Binder design against a ClpX-type ZB domain

The target is a ClpX-type ZB domain-containing protein from unclassified Alphaproteobacteria.

Target sequence: MRRKLGVIAGLLRLQSRLRCSFCGKGADQVGRLVAGPSVYICDECIKTCVAVVEQHGGFPPARAAEQDRSTHA

Starting minibinder: SNELDRLLAMIDENEAMINDVLAEIKAAPDADSKEAKAEINVLESNKLTLKAHRSEVEKMKAEGKEDPYAIKRIHGTLETIRTPTKEIAAQ

This is the structural model for those sequences.
């Protein structure tokens, strides 16, 4: 097993602390973790979020500058 | 534009720290362990997040438009990414 190796060796504790904020699975239990403000979200939860958005009419066009150019369905 | 320059500096600092941590994990005797691979995976994803945020900040600079909600989000994400590397540095 790993031992404490100075500053960098503290990485051993990163795994127990990095968890998806949506489902609680750890970094070693999911394919990917993506960071946001005070959160991480895993690939599995991202798929669920995508499904919700798509059922609610899909991803809207890019906002601000592009919305002035008329959006298309 | 001082805020955007601060964000770019924070991005640079985080990227350098992540690269140092990655190099040390990959050089360790247990670099092939499940734990090391998970750490590398998160750090690599964080580097891609930094790349995306750099592009967002550079776009705001080029357009001369500062979106305070985007700035707050990017800043908060940089703090999230920094927390694992900050904790390592405290060891």
């Amino acid at each position: 097993m790993r031992r404490k190796l100075g500053v960098i060796a503290g990485l051993l504790r990163l795994q127990s602390r990095l968890r998806c904020s949506f489902c609680g699975k750890g970094a070693d239990q999911v394919g990917r973790l993506v960071a946001g403000p005070s959160v991480y979200i895993c690939d599995e939860c991202i798929k669920t979020c995508v499904a919700v958005v798509e059922q609610h009419g899909g991803f809207p066009p890019a906002r601000a500058a592009e919305q002035d150019r008329s959006t298309h369905a | 534009s001082n805020e955007l320059d601060r964000l770019l500096a924070m991005i640079d600092e985080n990227e350098a720290m992540i690269n140092d941590v990655l190099a040390e994990i990959k050089a360790a005797p247990d670099a092939d362990s499940k734990e090391a691979k998970a750490e590398i995976n998160v750090l690599e994803s964080n580097k891609l997040t930094l790349k995306a945020h750099r592009s967002e900040v550079e776009k705001m600079k080029a357009e001369g438009k500062e979106d305070p909600y985007a700035i707050k989000r990017i800043h908060g994400t940089l703090e999230t990414i920094r927390t694992p590397t900050k904790e390592i540095a405290a060891q």

All structures and binding outcomes here are computed predictions, and none has been checked by experiment.

1. What does phenylalanine in place of Glu24 do? This glutamate, in the binder's first helix, has no steady contact with the target.

Result: Predicted binding is about the same, and the starting design remains the current lead. The ring only grazes target Leu12. The binder shifts, bringing its Ala38 against target Ala27 while its Glu39 leaves target Leu11. The ring probably buries too little surface to matter.

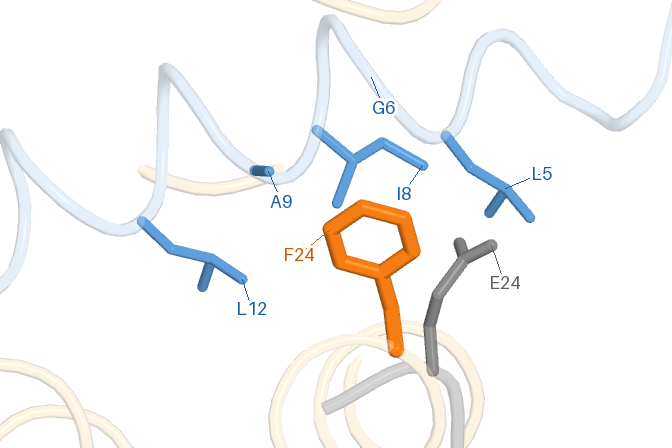
Phenylalanine in place of Glu24 near target Ile8, Ala9 and Leu12, with the old side chain gray, the new one orange and target residues blue. Here and below, any dashes link polar atoms that lie close in one sampled model; some don't hold up in repeat predictions, and the text doesn't count them.

2. How does the binder fare with glycine in place of Ala36 and tyrosine in place of Ala38? Both sit in its second helix, where Ala36 has no lasting target contact and Ala38 rests against target Asp28.

Result: Predicted binding is weaker, so both changes are dropped. Gly36 makes no steady contact, while Tyr38 reaches target Gln15, Ala27 and Asp28. However, binder Glu35 leaves target Gln15, and binder Asn41 loses its hydrogen bond to the backbone of target Gly31. The bulky ring may displace its neighbours, or glycine may loosen the helix.

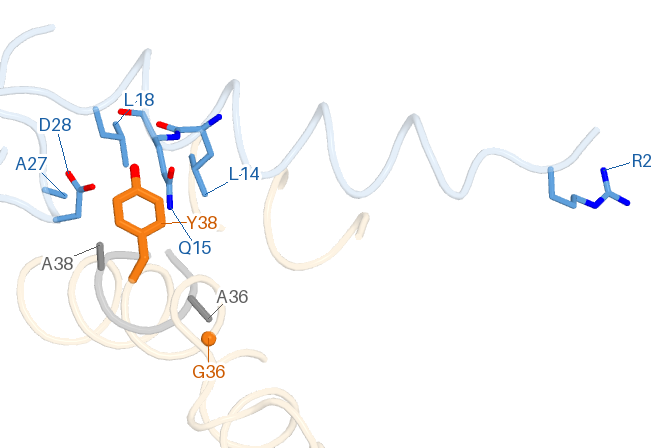
Glycine in place of Ala36 and tyrosine in place of Ala38, with target Gln15, Ala27 and Asp28.

3. What follows from aspartate in place of Pro84? The proline lies in the binder's third helix, against target Leu14.

Result: This candidate has stronger predicted binding and becomes the current lead. Asp84 forms a salt bridge with target Arg17, hydrogen-bonds to target Tyr40, and lies against that tyrosine and Leu18. As the binder repositions, its Ile88 gains target Leu18 and its Ala38 gains Ala27, while its Glu35 and Glu39 lose their hold on Gln15 and Leu11. The carboxylate likely helps by pairing with both a positive charge and a hydroxyl. Removing proline may also ease strain in the helix.

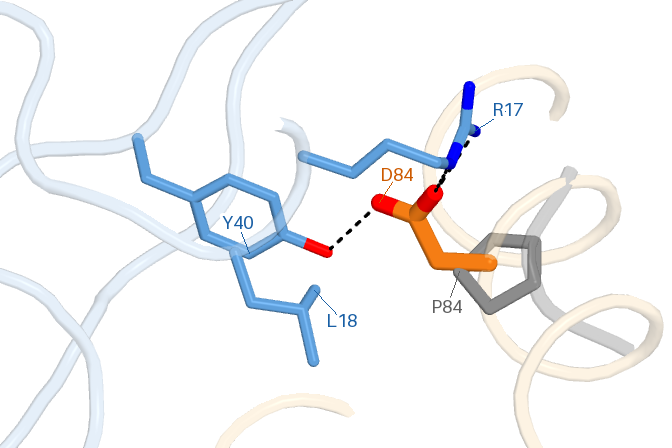
Aspartate in place of Pro84, with the old binder laid onto the new pose beside target Arg17, Leu18 and Tyr40.

4. What is the effect of glycine in place of Ala38? In the current lead, the alanine's methyl group meets target Ala27 and Asp28.

Result: Predicted binding holds level, and alanine stays. Gly38 hardly reaches either residue. Binder Asn41 trades its hydrogen bond to the target backbone at Gly31 for bonds at Ala27 and Val30, and binder Val42 meets target Tyr40. Meanwhile binder Arg73 and Glu87 stop resting against target Pro37 and Arg17. The gains and losses seem to cancel.

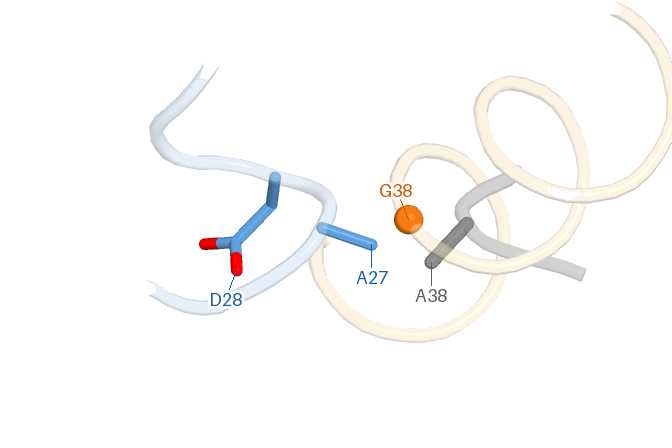
Glycine in place of Ala38, beside target Ala27 and Asp28.

5. What comes of valine in place of Glu35 and leucine in place of Arg73? Glu35, in the second helix, brushes target Leu11 and Leu14. Arg73, in the third, leans on target Pro37.

Result: There is no clear difference in predicted binding, and neither change is kept. Val35 settles against target Gly10 and Leu11, and Leu73 maintains the Pro37 contact. Binder Ile25 and Glu39 engage target Arg2, the latter through a salt bridge, and binder Ala38 meets target Leu14. These added contacts do not explain the flat outcome.

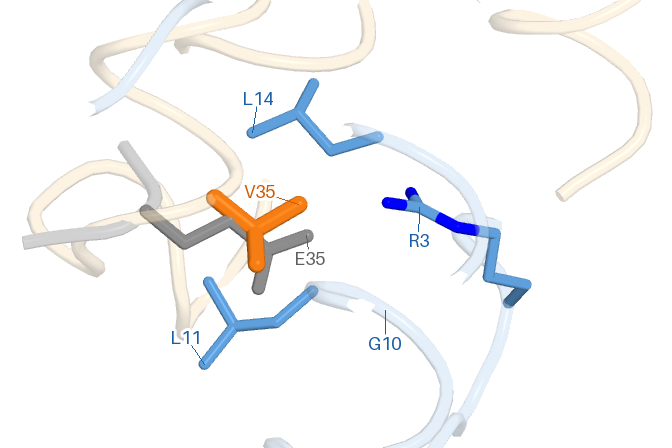
Valine in place of Glu35, with target Gly10, Leu11 and Leu14.

6. How does asparagine in place of Gln91 affect the interface? This last residue of the binder lies just past the third helix and skims target Arg2, Gly10 and Arg13.

Result: Predicted binding is essentially unchanged, so the current lead stands. The shorter amide has only glancing contact with target Val7, Gly10, Leu11 and Leu14. One loosely held residue appears to have replaced another.

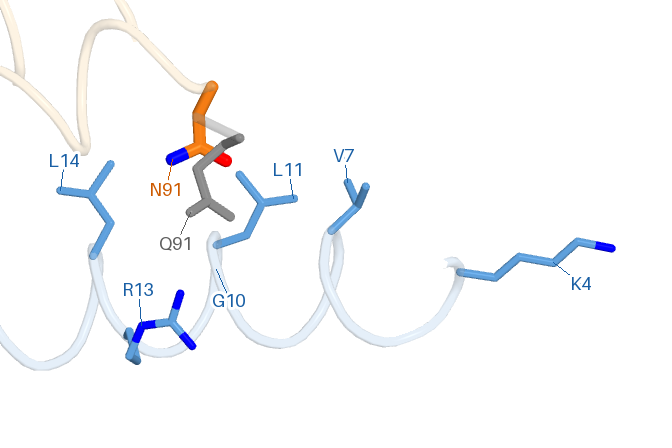
Asparagine in place of Gln91, near target Val7, Gly10, Leu11 and Leu14.

7. What happens with proline in place of Gly76 and isoleucine in place of Ala89? Both are in the third helix. Gly76 lightly touches the target loop around Gly36, Pro37 and Ser38, while Ala89 has no steady partner.

Result: Predicted binding is far weaker, and the candidate is set aside. Pro76 presses against target Pro37, which binder Arg73 no longer holds. Ile89 stays clear of the target, and a salt bridge appears between binder Asp30 and target Arg3. Proline lacks the backbone NH that a helix needs, so distortion beside the target loop is a plausible cause, though the two changes are not separated.

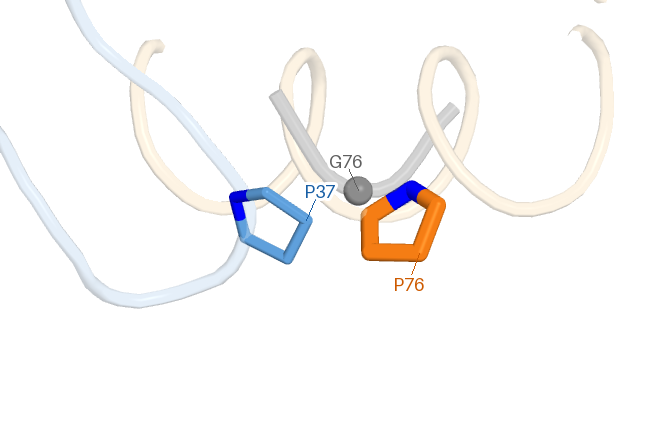
Proline in place of Gly76, beside target Pro37.

8. What does glutamate in place of Asp84 do? The aspartate bridges to target Arg17, hydrogen-bonds to Tyr40, and rests against both Leu18 and Tyr40.

Result: The change weakens predicted binding, so aspartate stays. Glu84 retains the salt bridge and the Leu18 contact but loses Tyr40 altogether, and binder Ile88 comes away from target Leu18. With the charge unchanged, length is the likely issue: an extra methylene seems to carry the carboxylate out of position for the tyrosine.

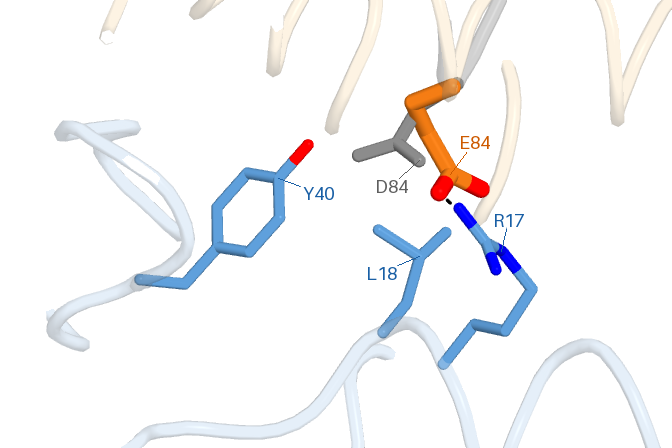
Glutamate in place of Asp84, with target Arg17, Leu18 and Tyr40.

9. How does the design respond to valine in place of Ala38 and arginine in place of Glu39? In the second helix, Ala38 sits against target Ala27 and Asp28, and Glu39 just reaches target Leu14.

Result: Predicted binding is stronger, and both changes enter the current lead. Val38 keeps alanine's partners, Arg39 grazes target Leu11 and Leu14, and binder Ile88 now also lies against target Leu14. Valine may fill the space more snugly without tyrosine's bulk. Arginine forms no salt bridge that would explain the gain, but neither change is tested alone.

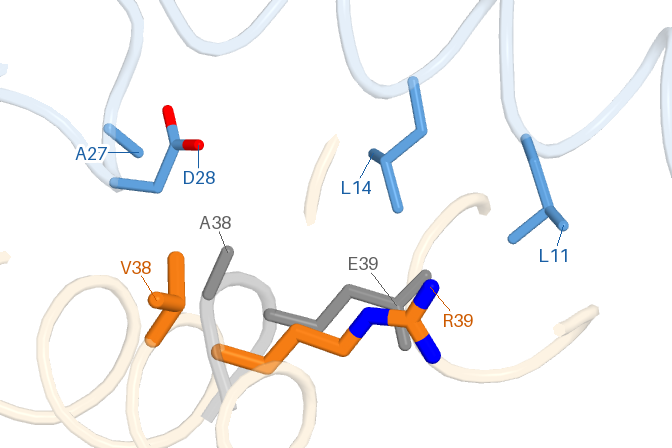
Valine in place of Ala38 and arginine in place of Glu39, with target Leu11, Leu14, Ala27 and Asp28.

10. What about histidine in place of Lys65 and methionine in place of Arg73? Lys65, in the loop before the third helix, has faint contact with target Gln67. Arg73 rests on target Pro37.

Result: The candidate matches the current lead in predicted binding and is not adopted. His65 has no steady partner, and Met73 takes over the Pro37 contact. This suggests that arginine serves here through its hydrocarbon stem more than its charge.

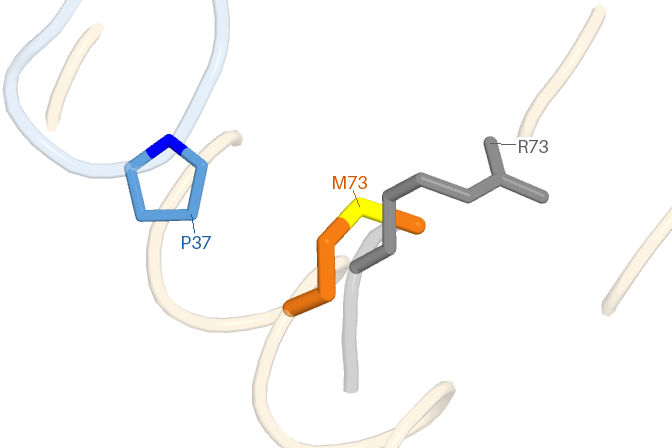
Methionine in place of Arg73, beside target Pro37.

11. What follows from leucine in place of Arg73 and asparagine in place of Thr80? Arg73 meets target Pro37. Further along the third helix, Thr80 hydrogen-bonds to the backbone of target Gly36 and Ser38 and lies against Tyr40.

Result: Predicted binding comes out weaker, and the current lead is retained. Leu73 still meets Pro37. Asn80 hydrogen-bonds to target Arg17 and the backbone of Gly36 and Val39, and touches Ser38, but it gives up the Ser38 backbone bond and the Tyr40 contact. Since Leu73 is tolerated in candidate 5, asparagine is the likelier cause. Threonine's compact pairing of hydroxyl and methyl may fit this loop better.

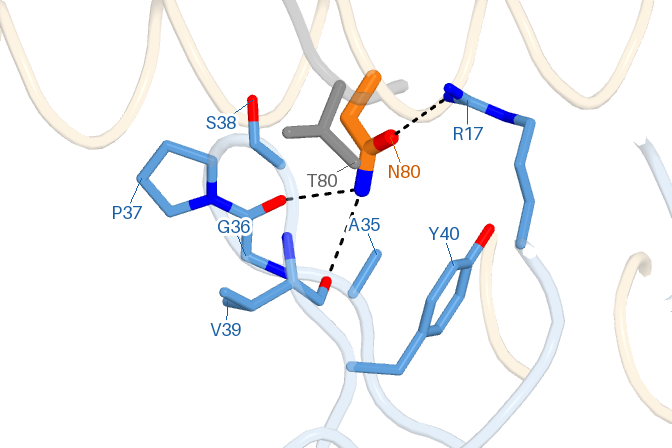
Asparagine in place of Thr80, with target Arg17 and the stretch from Ala35 to Tyr40.

12. What is the effect of leucine in place of Glu87 and asparagine in place of Gln91? In the current lead, Glu87, late in the third helix, forms a salt bridge with target Arg13. Gln91 lies against target Leu11 and Leu14 and hydrogen-bonds to the Leu11 backbone.

Result: Stronger predicted binding makes this candidate the current lead. Leu87 nestles against target Arg13 and Leu14, and Asn91 rests on Gly10. Covering leucine and the nonpolar stem of arginine may be worth more than the polar bonds given up. Asn91 alone makes little difference in candidate 6, which points toward Leu87, although that comparison uses an earlier lead.

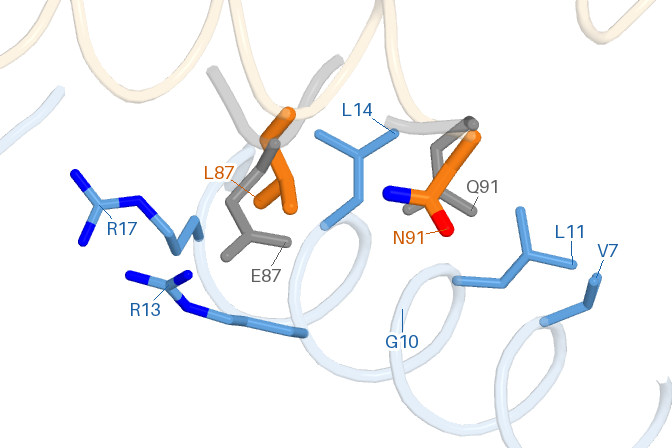
Leucine in place of Glu87 and asparagine in place of Gln91, with target Gly10, Leu11, Arg13 and Leu14.

13. How does the binder fare with valine in place of Arg73 and asparagine in place of Thr77? These lie a turn apart in the third helix, Arg73 against target Pro37 and Thr77 against target Ala35 and Gly36.

Result: Predicted binding is much weaker, and both changes are discarded. Val73 scarcely reaches Pro37, while Asn77 meets Gly36 and Pro37 but leaves Ala35. Valine may be too short, and a polar amide may suit the nonpolar Ala35 poorly. Either or both could be responsible.

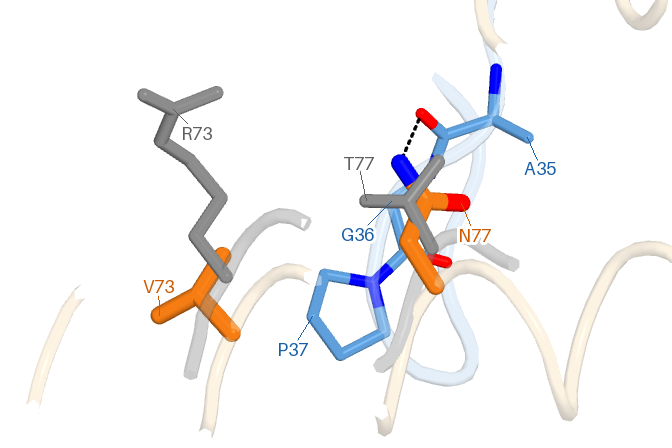
Valine in place of Arg73 and asparagine in place of Thr77, with target Ala35, Gly36 and Pro37.

14. What comes of lysine in place of Glu66 and proline in place of Gly76? Glu66 is a loop residue without steady target contact, and Gly76 skims target Gly36, Pro37 and Ser38.

Result: The pair gives weaker predicted binding and is not carried forward. Lys66 finds no partner. Pro76 again meets target Pro37 while binder Arg73 loses it, and binder Asp84 no longer lies as closely against target Arg17. Two setbacks with different companion changes strengthen the suspicion that proline disturbs this helix.

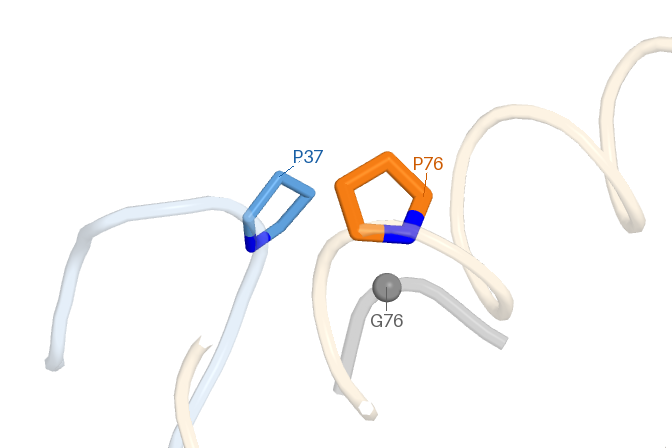
Proline in place of Gly76, next to target Pro37.

15. What happens with alanine in place of Ser45 and leucine in place of Ile88? Ser45, in the second helix, brushes target Arg32 and Leu33. Ile88, in the third, sits against target Leu14 and Leu18.

Result: Predicted binding is weaker by a wide margin, so the current lead stays. Ala45 only grazes Leu33, and Leu88 keeps both leucine partners. Binder Leu87 gains target Arg17, but binder Asp84 loses its close fit against target Arg17 and Tyr40, and binder Asn91 leaves target Gly10. Leucine's different branching may nudge the helix out of place, although the lost serine hydroxyl could also matter.

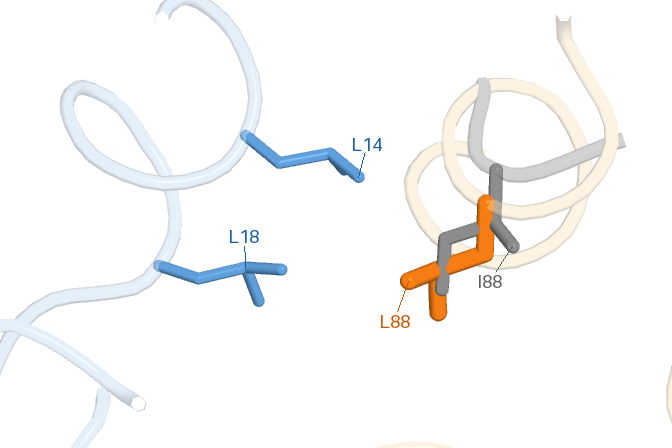
Leucine in place of Ile88, with the old binder laid onto the new pose beside target Leu14 and Leu18.

16. What does tryptophan in place of Tyr69 do? The tyrosine, near the start of the binder's third helix, makes no lasting contact with the target.

Result: Predicted binding stays about level, and tyrosine is kept. Tryptophan finds no steady partner either, so its larger ring probably adds nothing to the interface.

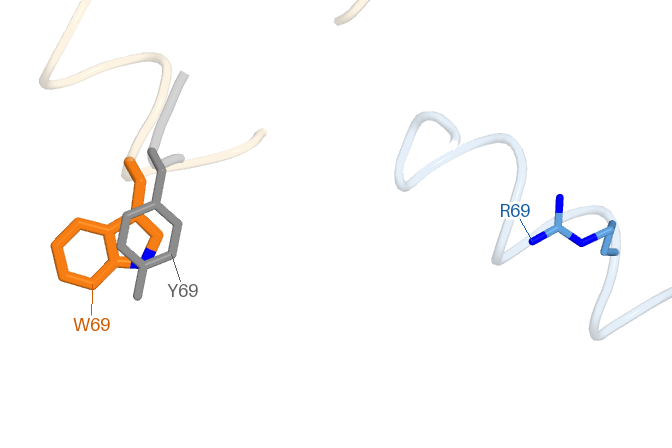
Tryptophan in place of binder Tyr69, shown with target Arg69.

17. How does the design respond to leucine in place of Glu66 and lysine in place of Arg73? Glu66 has no regular target partner, and Arg73 leans on target Pro37.

Result: No clear change in predicted binding emerges, and the current lead stands. Leu66 stays off the target, while Lys73 preserves the Pro37 contact, presumably through a hydrocarbon stem much like arginine's.

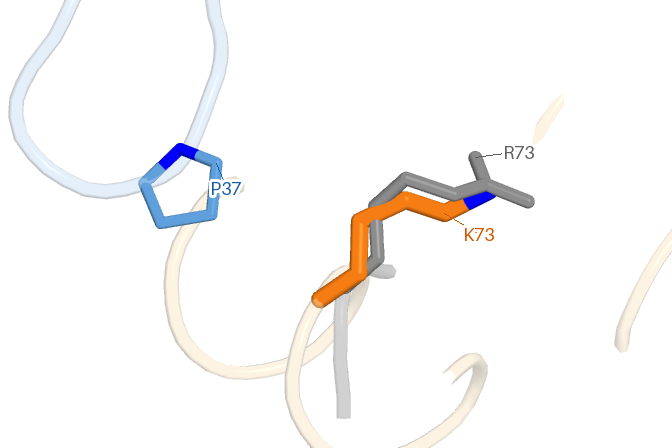
Lysine in place of Arg73, beside target Pro37.

The best design overall is candidate 12, which differs from the start by Val38, Arg39, Asp84, Leu87 and Asn91. Its predicted binding is far stronger than that of the starting design, and its interface is modelled with confidence.

Final sequence: SNELDRLLAMIDENEAMINDVLAEIKAAPDADSKEAKVRINVLESNKLTLKAHRSEVEKMKAEGKEDPYAIKRIHGTLETIRTDTKLIAAN

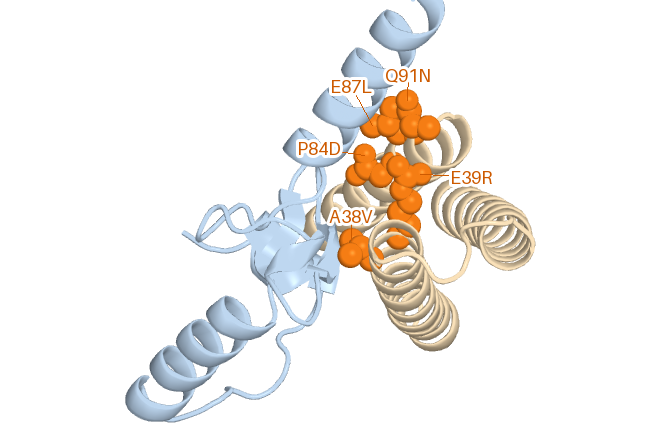
The whole final complex, with the target pale blue, the binder pale orange and the side chains that differ from the start as orange spheres.

What does this target want from a binder? The predictions favor an interface carried mainly by the third helix. The clearest preference is aspartate at binder position 84, where a short acidic side chain reaches both target Arg17 and Tyr40. Nearby, they favor nonpolar cover for target Arg13, Leu14 and Leu18, supplied by binder Leu87 and Ile88.

Along the target stretch from Ala35 to Tyr40, the favored designs keep binder Thr77 and Ile81 against Ala35, and Thr80 for its backbone hydrogen bonds. Position 73 appears to need only enough hydrocarbon to reach target Pro37, which arginine, lysine, methionine and leucine all provide. In the second helix, the best design sets a compact valine at 38 against target Ala27 and Asp28, with Arg39 alongside, while Asn41 bonds to the backbone of target Gly31 and Val42 meets target Leu18.

The predictions argue against glutamate or proline at binder position 84. With less certainty, because each comes in a pair of changes, they also argue against proline at 76, tyrosine at 38, valine at 73, asparagine at 77 or 80, and leucine at 88. Larger rings at 24 and 69, which hardly reach the target, bring no predicted benefit.